# Molecular recognition of a DUF1311 protein by a minibinder

The target is the DUF1311 domain-containing protein from Profundibacter amoris.

Target sequence: MLPEAGAVAAQELVFSMQATDACIADSGHEGNTEQCIGVSANLCMERTNGGQSTAGMVACMGAELEAWDQRLNAAYAELMAREKAEDKEMADLGSAAPKQSPALLDMQRKWIAYRDARCNYIGAQWGGGSGTGPAVQGCHMVMTGKLALFLQQMLTDY

Starting binder sequence: MLRSFDELSPKEKEIFHAAREFSRAEAASGGASADSDDSFEALREAMLEMGKKQGFSDSEANRLFVFLFINADADDVR

This is the structural model for those sequences.
């Protein structure tokens, strides 16, 4: 009969970041919140029809990756604006303090290159087998979540 | 809450390493089609069977299978 391509996993993910946010809240301020990365993707895989097929796992981790990417970009933009203002303030005072905003830009550029290289290396550990796609996607999700949490922590100075 | 790779028992780590070796062997024997859902199901079934030999239920072994991909880069991150 007619193919069912994409009708299951691609159309109807059961996805929410709620479980990740609850995990972070339960870990407190000092806990390892990085352990909360992947919780929402895992629930998505359990709840979504076909969620543990290749396509389902990639899609569920992709949804959590997208959520982390949005959080990363929001934190980065806010940090950049704050640090440019602080850099200008220090320059107006004649300070020789190292500038923050060029360092943030440089870190972000190098992080993107490193993420791509690391996730390619992780994928290579699967030898081109069927686990490669899910492994690469998981790598992107985890690395993006970690940087998002780090940048958010930098914003929450006292 | 998902466990980190360092929290896995030696038995669980053995299953993870065997799954990657299965994937390598899968690619060596049929690499052009290694990305198919049939190949992925064979990998899952191999991991479930290895888990069963180690005393894990199918449910426990499947959670380990999913964990591999969620924590793909964990084993040497510090």
């Amino acid at each position: 009969m007619l193919p069912e391509a994409g009708a299951v996993a691609a159309q109807e993910l059961v996805f929410s970041m709620q479980a990740t946010d609850a995990c972070i809240a339960d870990s407190g301020h000092e806990g390892n919140t990085e352990q909360c990365i992947g919780v929402s993707a895992n629930l998505c895989m359990e709840r979504t029809n076909g969620g543990q097929s290749t396509a389902g796992m990639v899609a569920c981790m992709g949804a959590e990756l997208e959520a982390w990417d949005q959080r990363l970009n929001a934190a980065y933009a806010e940090l950049m604006a704050r640090e440019k203002a602080e850099d200008k303030e220090m320059a107006d005072l004649g300070s020789a303090a190292p500038k923050q905003s060029p360092a943030l830009l440089d870190m972000q550029r190098k992080w993107i290159a490193y993420r791509d290289a690391r996730c390619n290396y992780i994928g290579a550990q699967w030898g081109g087998g069927s686990g490669t796609g899910p492994a690469v996607q998981g790598c992107h999700m985890v690395m993006t979540g970690k940087l998002a949490l780090f940048l958010q922590q930098m914003l929450t100075d006292y | 809450m998902l466990r980190s790779f360092d929290e896995l028992s030696p038995k669980e780590k053995e299953i993870f390493h065997a799954a990657r070796e299965f994937s390598r062997a899968e690619a060596a024997s049929g690499g052009a089609s290694a990305d198919s859902d049939d190949s992925f199901e064979a990998l899952r079934e191999a991991m479930l069977e290895m888990g069963k030999k180690q005393g894990f239920s199918d449910s426990e072994a499947n959670r380990l299978f999913v964990f591999l991909f969620i924590n793909a880069d964990a084993d040497d991150v510090r």

All structures and binding effects described here are computational predictions, not laboratory measurements.

## The binder's N-terminus and helices 2 and 3

With p.Leu2Pro and p.Asp73Ser, the binder may well bind the target much as before. Pro2 rests against target Gln35 and Val39, where leucine made only glancing contacts. Ser73 gives up the salt bridge to target Arg118, keeps a backbone hydrogen bond to it and adds contact with target Cys139. Gains and losses may cancel, and the starting sequence remains the working design.

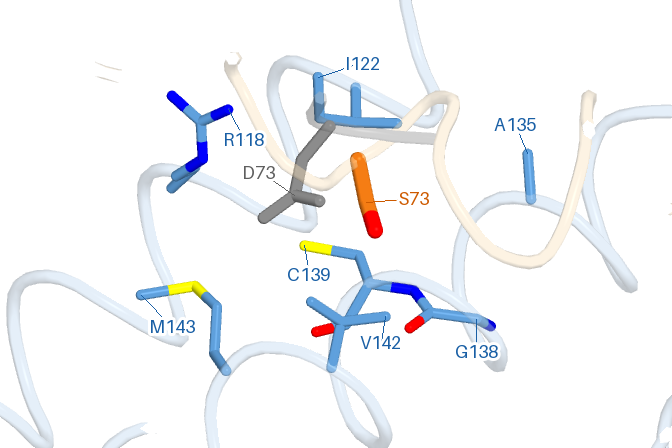
The p.Asp73Ser site with target Arg118 and Cys139, showing the old side chain in gray, the new in orange and target residues in blue. These views use one predicted model apiece and draw its polar contacts as dashes; the description keeps to bonds found in a majority of the models.

The variant carrying p.Leu2Ser and p.Ser23Gln is predicted to bind less strongly than the working design. Binder Ser23 had lain against target Trp126 and hydrogen-bonded to its backbone. The variant cannot be placed reliably on the target, so no new contacts explain the decline, and it is set aside.

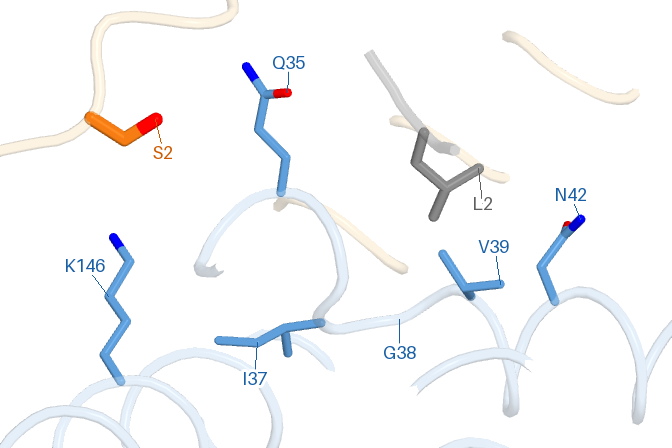
The p.Leu2Ser site near target Gln35 and Ile37, with the variant superimposed on the earlier pose.

For predicted binding, p.Asp37Glu with p.Asp73Ser is highly beneficial. In helix 2, Asp37 hydrogen-bonded to target Thr54. Glu37, one methylene longer, lies against target Ser53 and Thr54 and bonds to the backbone of Thr54 and Ala55, where amides at the start of a helix should suit a carboxylate. Ser73 again trades its salt bridge for contact with target Cys139. Its earlier neutral pairing points to Glu37 as the likelier contributor, without proving it. Both mutations enter the working design.

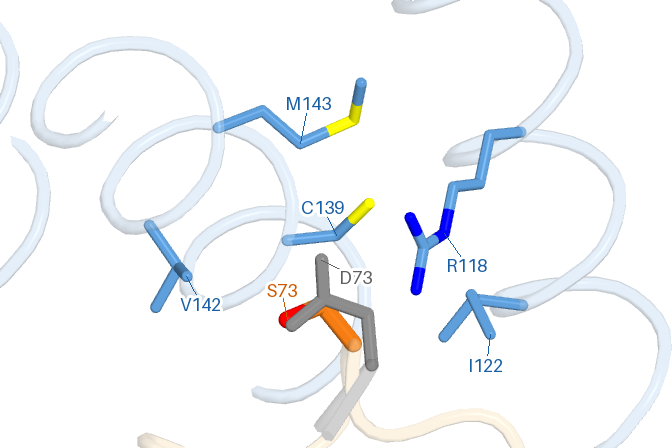
The p.Asp73Ser site with target Arg118, Ile122 and Cys139.

## Around target Gln125 and Trp126

With p.Arg20Asn and p.Ala72Arg, the binder is expected to bind far less avidly. Arg20 in helix 1 hydrogen-bonded to target Gln125 and leaned on Trp126, whereas Asn20 holds no lasting contact. In helix 3, Arg72 meets target Trp126 instead of Ala135, and the binder shifts. Lost reach or added bulk could be responsible, and neither mutation is kept.

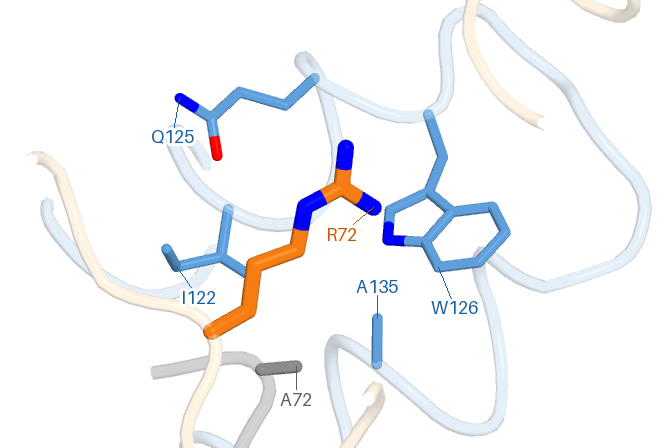
The p.Ala72Arg site with target Trp126 and Ala135.

Assessed computationally, the p.Arg20Gly and p.Glu26Lys variant binds much less strongly than the working design. Glycine forfeits the contacts with target Gln125 and Trp126, while the charge reversal at binder position 26 removes hydrogen bonds to target Ser130. The binder moves, plausibly because helix 1 loses two attachments at once, and the pair is discarded.

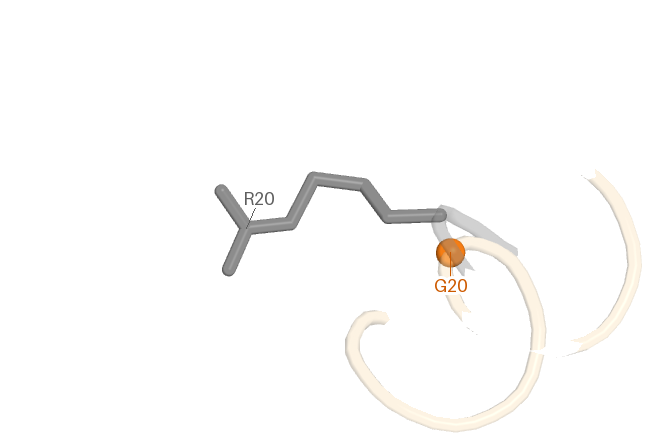
The p.Arg20Gly site, with the old binder superimposed on the new pose and no target residue near enough to draw.

As far as modelled binding goes, p.Leu43Tyr with p.Ile70Gln is detrimental. Tyr43 in helix 2 reaches target Trp126, and Gln70 in helix 3 adds a hydrogen bond to target Asn42 and contact with Met61. Binder Arg20, however, lets go of target Gln125 and Trp126, so the new contacts may displace more useful ones. The working design stands.

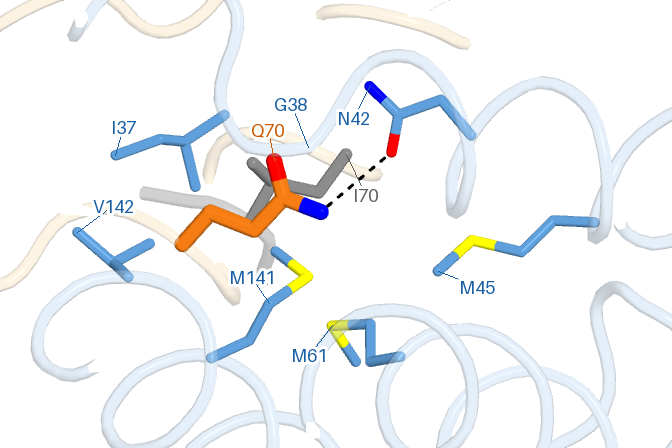
The p.Ile70Gln site with target Asn42, Met61 and Met141.

## The target's glycine-rich loop and its surroundings

With p.Arg20Lys and p.Ser23Asp, the binder is predicted to bind more avidly. Lys20 preserves arginine's contacts with target Gln125 and Trp126. Where Ser23 bonded to the backbone of target Trp126 and Gly129, Asp23 bonds to that of Ser130 and Gly131, and to the Ser130 hydroxyl. A glycine-rich stretch leaves its amides accessible, which probably suits a carboxylate, although neither mutation is tested alone. Both are carried forward.

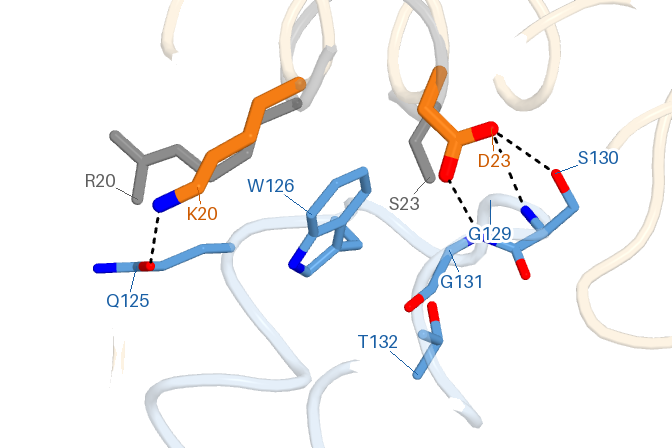
The p.Ser23Asp and p.Arg20Lys sites with target Gln125, Trp126, Ser130 and Gly131.

The p.Ala19Phe and p.Arg24Asn variant is computed to bind far less strongly than the working design. Ala19 only grazed target Trp126, and the larger phenylalanine finds no stable partner. Asn24 loses arginine's hydrogen bond to the target Gln125 backbone and its contact with Trp126, while binder Lys20 also loses its bond to Gln125. Helix 1 appears to loosen, and the variant is dropped.

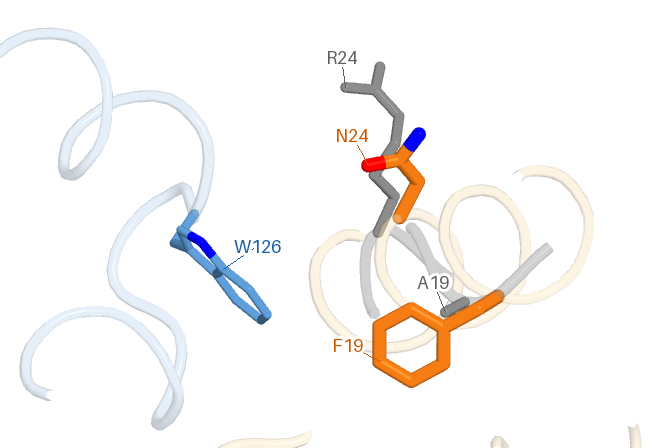
The p.Arg24Asn and p.Ala19Phe sites near target Trp126, with the old binder superimposed on the new pose.

In terms of predicted binding, p.Asp23Asn with p.Arg44Lys is detrimental. Asn23 still makes hydrogen bonds around the target loop, but carries no charge. In helix 2, Lys44 keeps a bond to the side chain of target Gln52 but loses arginine's packing and its bond to that residue's backbone. Either loss could matter, and neither mutation is retained.

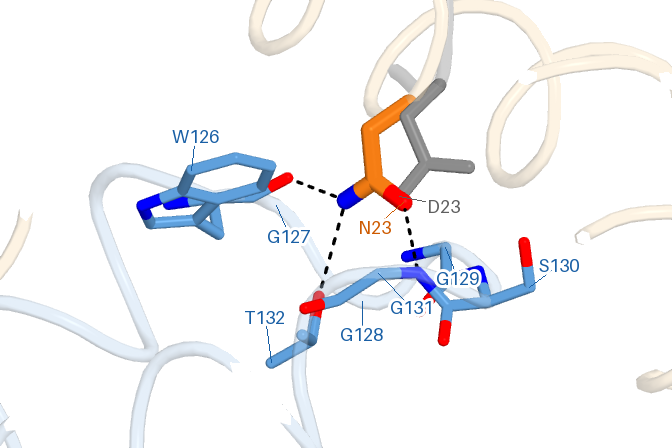
The p.Asp23Asn site with target Trp126, Ser130, Gly131 and Thr132.

With p.Asp23Lys and p.Phe69Ile, the modelled binder holds the target far less avidly. Lys23 touches target Trp126 but cannot accept hydrogen bonds from backbone amides as aspartate can. Ile69 keeps most of phenylalanine's nonpolar partners, losing target Gly131. The binder settles differently, perhaps for want of its loop anchor, and the pair is rejected.

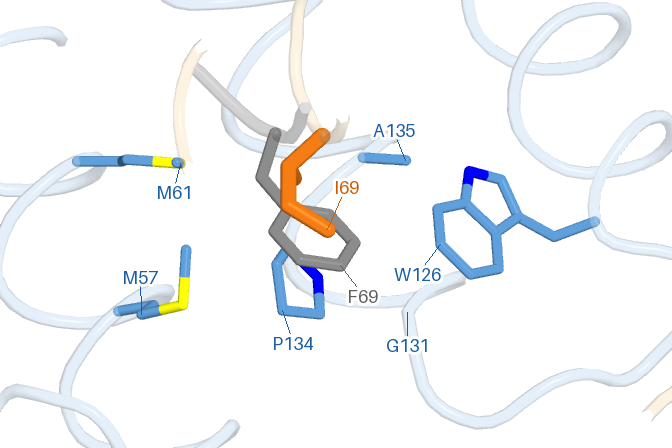
The p.Phe69Ile site with target Met57, Trp126, Pro134 and Ala135.

When p.Lys20Gly and p.Ser36Asn are assessed, the variant's predicted binding is much weaker than the working design's. Binder loop residue 36 merely brushes target Ser130 in either form. Gly20 abandons target Gln125 and Trp126, and binder Asp23 loses its bond to target Gly131. Removing the lysine therefore seems the likelier cause, and the working design is unchanged.

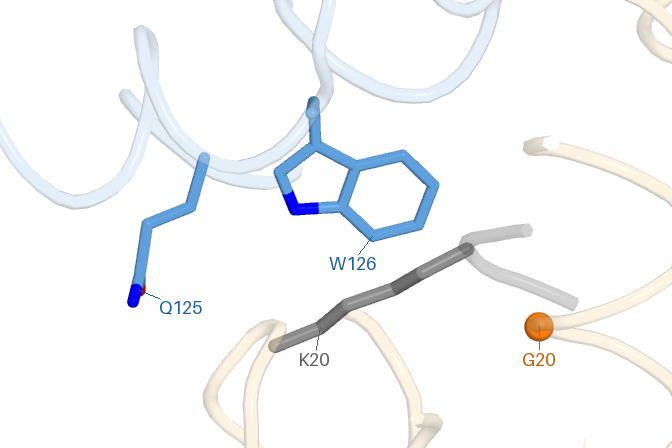
The p.Lys20Gly site with target Gln125 and Trp126.

For computed binding, p.Ser36Arg with p.Glu37Ile is severely detrimental. Neither new residue holds on to the target. Isoleucine has no polar group to replace glutamate's bonds to the backbone of target Thr54 and Ala55, which supports the proposed role of Glu37 without isolating it. Both mutations are left behind.

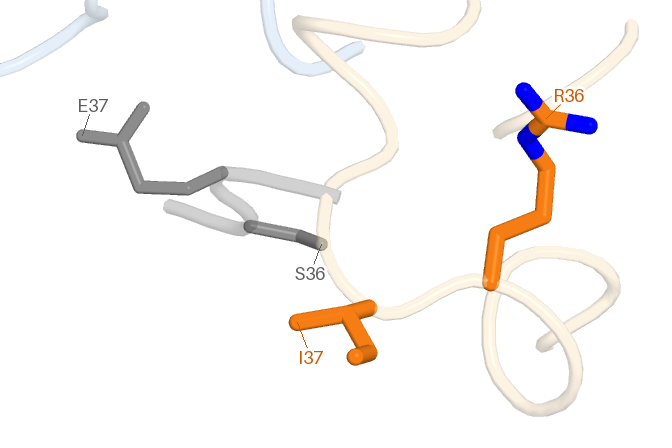
The p.Glu37Ile and p.Ser36Arg sites, with the old binder superimposed on the new pose and no target residue within drawing range.

## Binder helix 3 and the N-terminal loop

With p.Leu2Pro and p.Leu68Met, the binder is expected to bind about as before. Pro2 exchanges leucine's backbone hydrogen bond to target Gln35 for packing against Cys23 and Gln35, and stays beside target Val39. Met68 lies on target Trp126 as leucine did, apparently a tolerable nonpolar swap. The variant is not adopted.

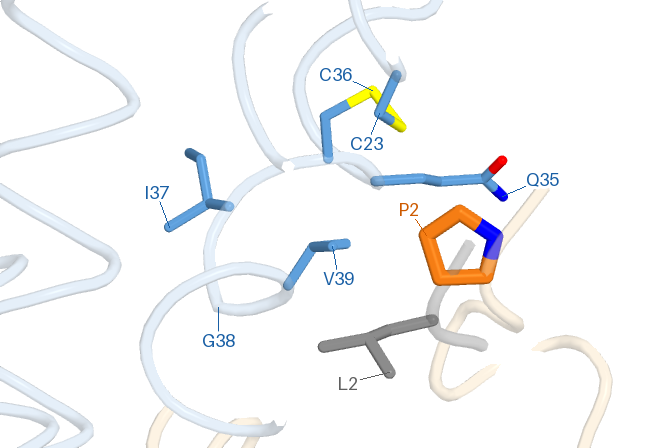
The p.Leu2Pro site with target Cys23, Gln35 and Val39.

The p.Lys20Asn and p.Leu68Tyr variant is predicted to bind far less strongly than the working design. Both original residues touched target Trp126, and Lys20 also bonded to target Gln125. No dependable pose emerges, so the cause is uncertain, though the result echoes earlier variants that shorten binder residue 20. Neither mutation is kept.

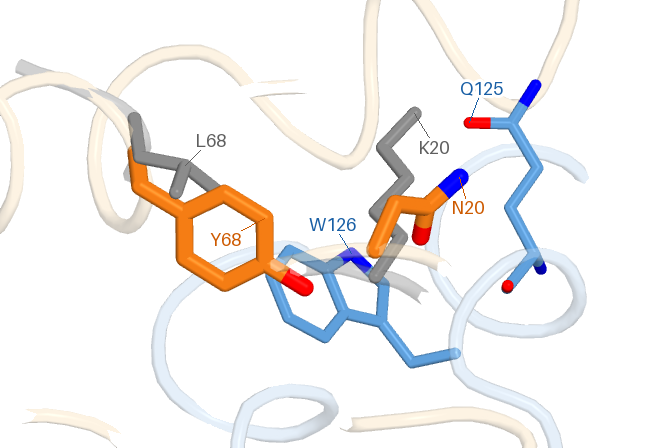
The p.Lys20Asn and p.Leu68Tyr sites near target Gln125 and Trp126, with the variant superimposed on the earlier pose.

As far as predicted binding goes, p.Phe65Tyr with p.Ile70Tyr is strongly detrimental. Tyr65 keeps phenylalanine's contact with target Met57. Tyr70 leaves target Met45, reaches Met61, Met141 and Val142, and hydrogen-bonds to Asn42. These contacts do not explain the decline, although burying hydroxyl groups may carry a cost. The pair is discarded.

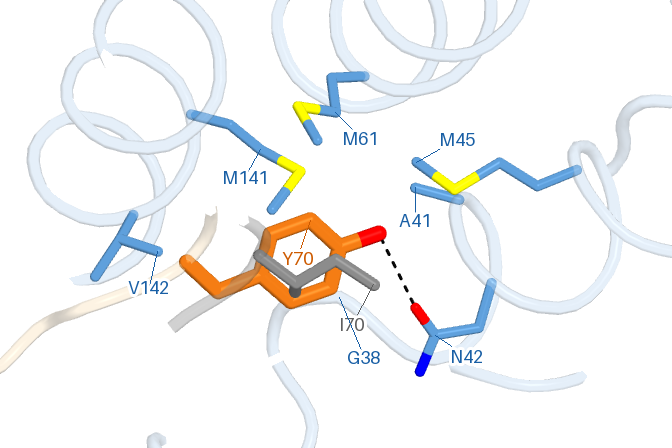
The p.Ile70Tyr site with target Asn42, Met61, Met141 and Val142.

With p.Leu2Pro and p.Ala74Glu, the model suggests that the binder may well bind more avidly. Pro2 sits against target Cys23, Gln35 and Val39, this time with a hydrogen bond from its backbone to Gln35. Ala74 had no lasting partner, whereas Glu74 forms a salt bridge with target Lys146. Since both earlier Pro2 variants are neutral, the charge pair is the more plausible source of the gain. Both mutations join the working design.

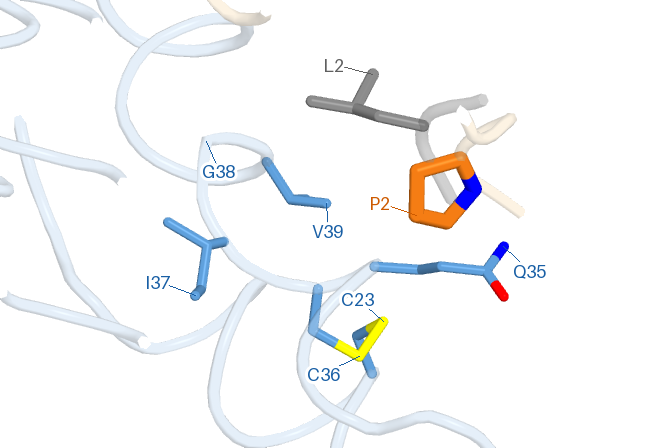
The p.Leu2Pro site beside target Cys23, Gln35, Gly38 and Val39.

Modelled against the target, the p.Phe40Asn and p.Phe69Leu variant binds much less strongly than the working design. Both binder rings rested on target Met57, Gly131 and Pro134, with Phe40 also covering target Ser53, Thr54 and Ser130. The variant has no trustworthy placement, so disruption of a shared hydrophobic core is only an inference. Both phenylalanines stay.

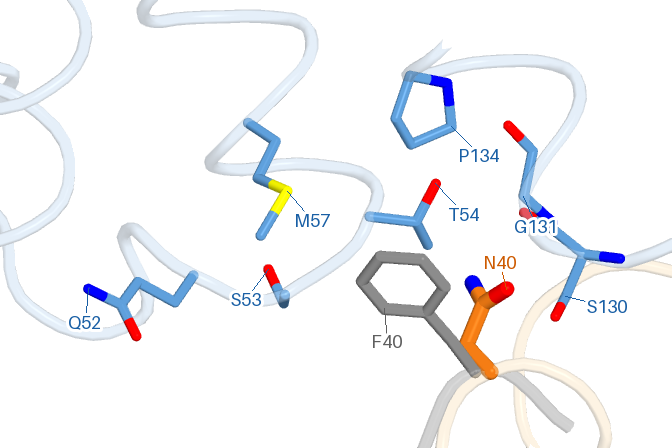
The p.Phe40Asn site near target Thr54, Met57 and Pro134, with the variant superimposed on the earlier pose.

For expected binding, p.Arg3Leu with p.Glu74Gly is highly detrimental. Leu3 settles against target Gln35, which arginine only skimmed. Gly74 makes a backbone hydrogen bond to target Arg118 but loses the salt bridge to Lys146, and binder Pro2 loses part of its hold. The missing charge pair may be responsible, as may glycine's flexibility in a helix or the altered N-terminus. The variant is set aside.

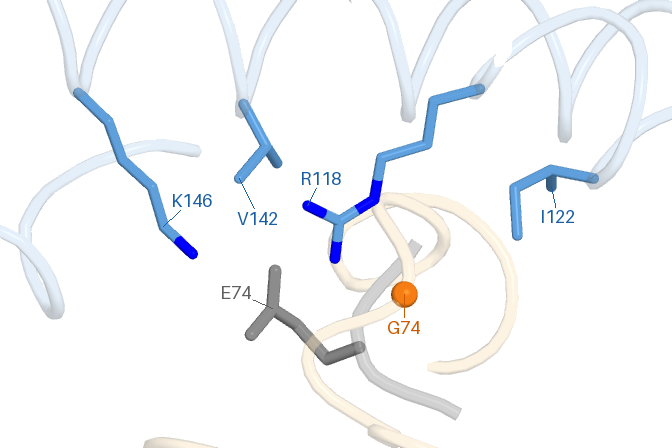
The p.Glu74Gly site with target Arg118 and Lys146.

## The interface as a whole

The best design carries p.Leu2Pro, p.Arg20Lys, p.Ser23Asp, p.Asp37Glu, p.Asp73Ser and p.Ala74Glu, and is predicted to bind far more strongly than the starting binder.

Final binder sequence: MPRSFDELSPKEKEIFHAAKEFDRAEAASGGASADSEDSFEALREAMLEMGKKQGFSDSEANRLFVFLFINASEDDVR

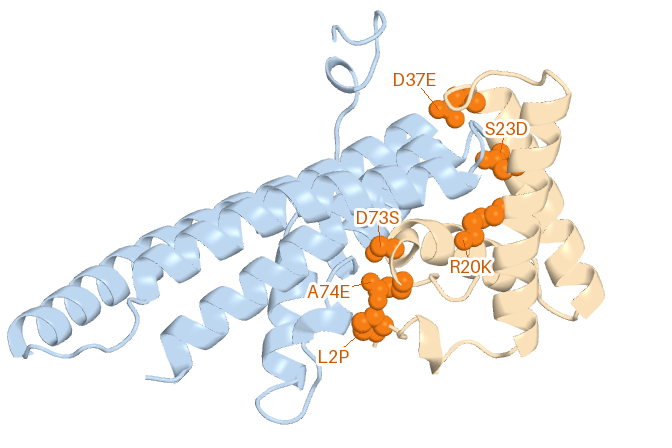
The final complex, with the target in pale blue, the binder in pale orange and side chains that differ from the start as orange spheres.

The predictions favor a nonpolar center surrounded by well-placed polar anchors, although paired mutations leave individual roles inferred. At the center, phenylalanines at binder positions 40 and 69 cover target Met57 and Pro134, while leucine or methionine at 68 meets target Trp126.

Around it, they favor three binder carboxylates: Asp23 for the backbone of target Ser130 and Gly131, Glu37 for that of target Thr54 and Ala55, and Glu74 for target Lys146. Long basic side chains suit binder positions 20 and 24, beside target Gln125 and Trp126, and arginine suits position 44, facing target Gln52. Binder Pro2 and Ser73 are accommodated, with no demonstrated benefit of their own.

The predictions disfavor variants that shorten binder residues 20 or 24, remove those carboxylates, replace the central phenylalanines or put tyrosines at both 65 and 70. Additional contacts alone do not ensure better predicted binding, particularly when established ones are lost in exchange.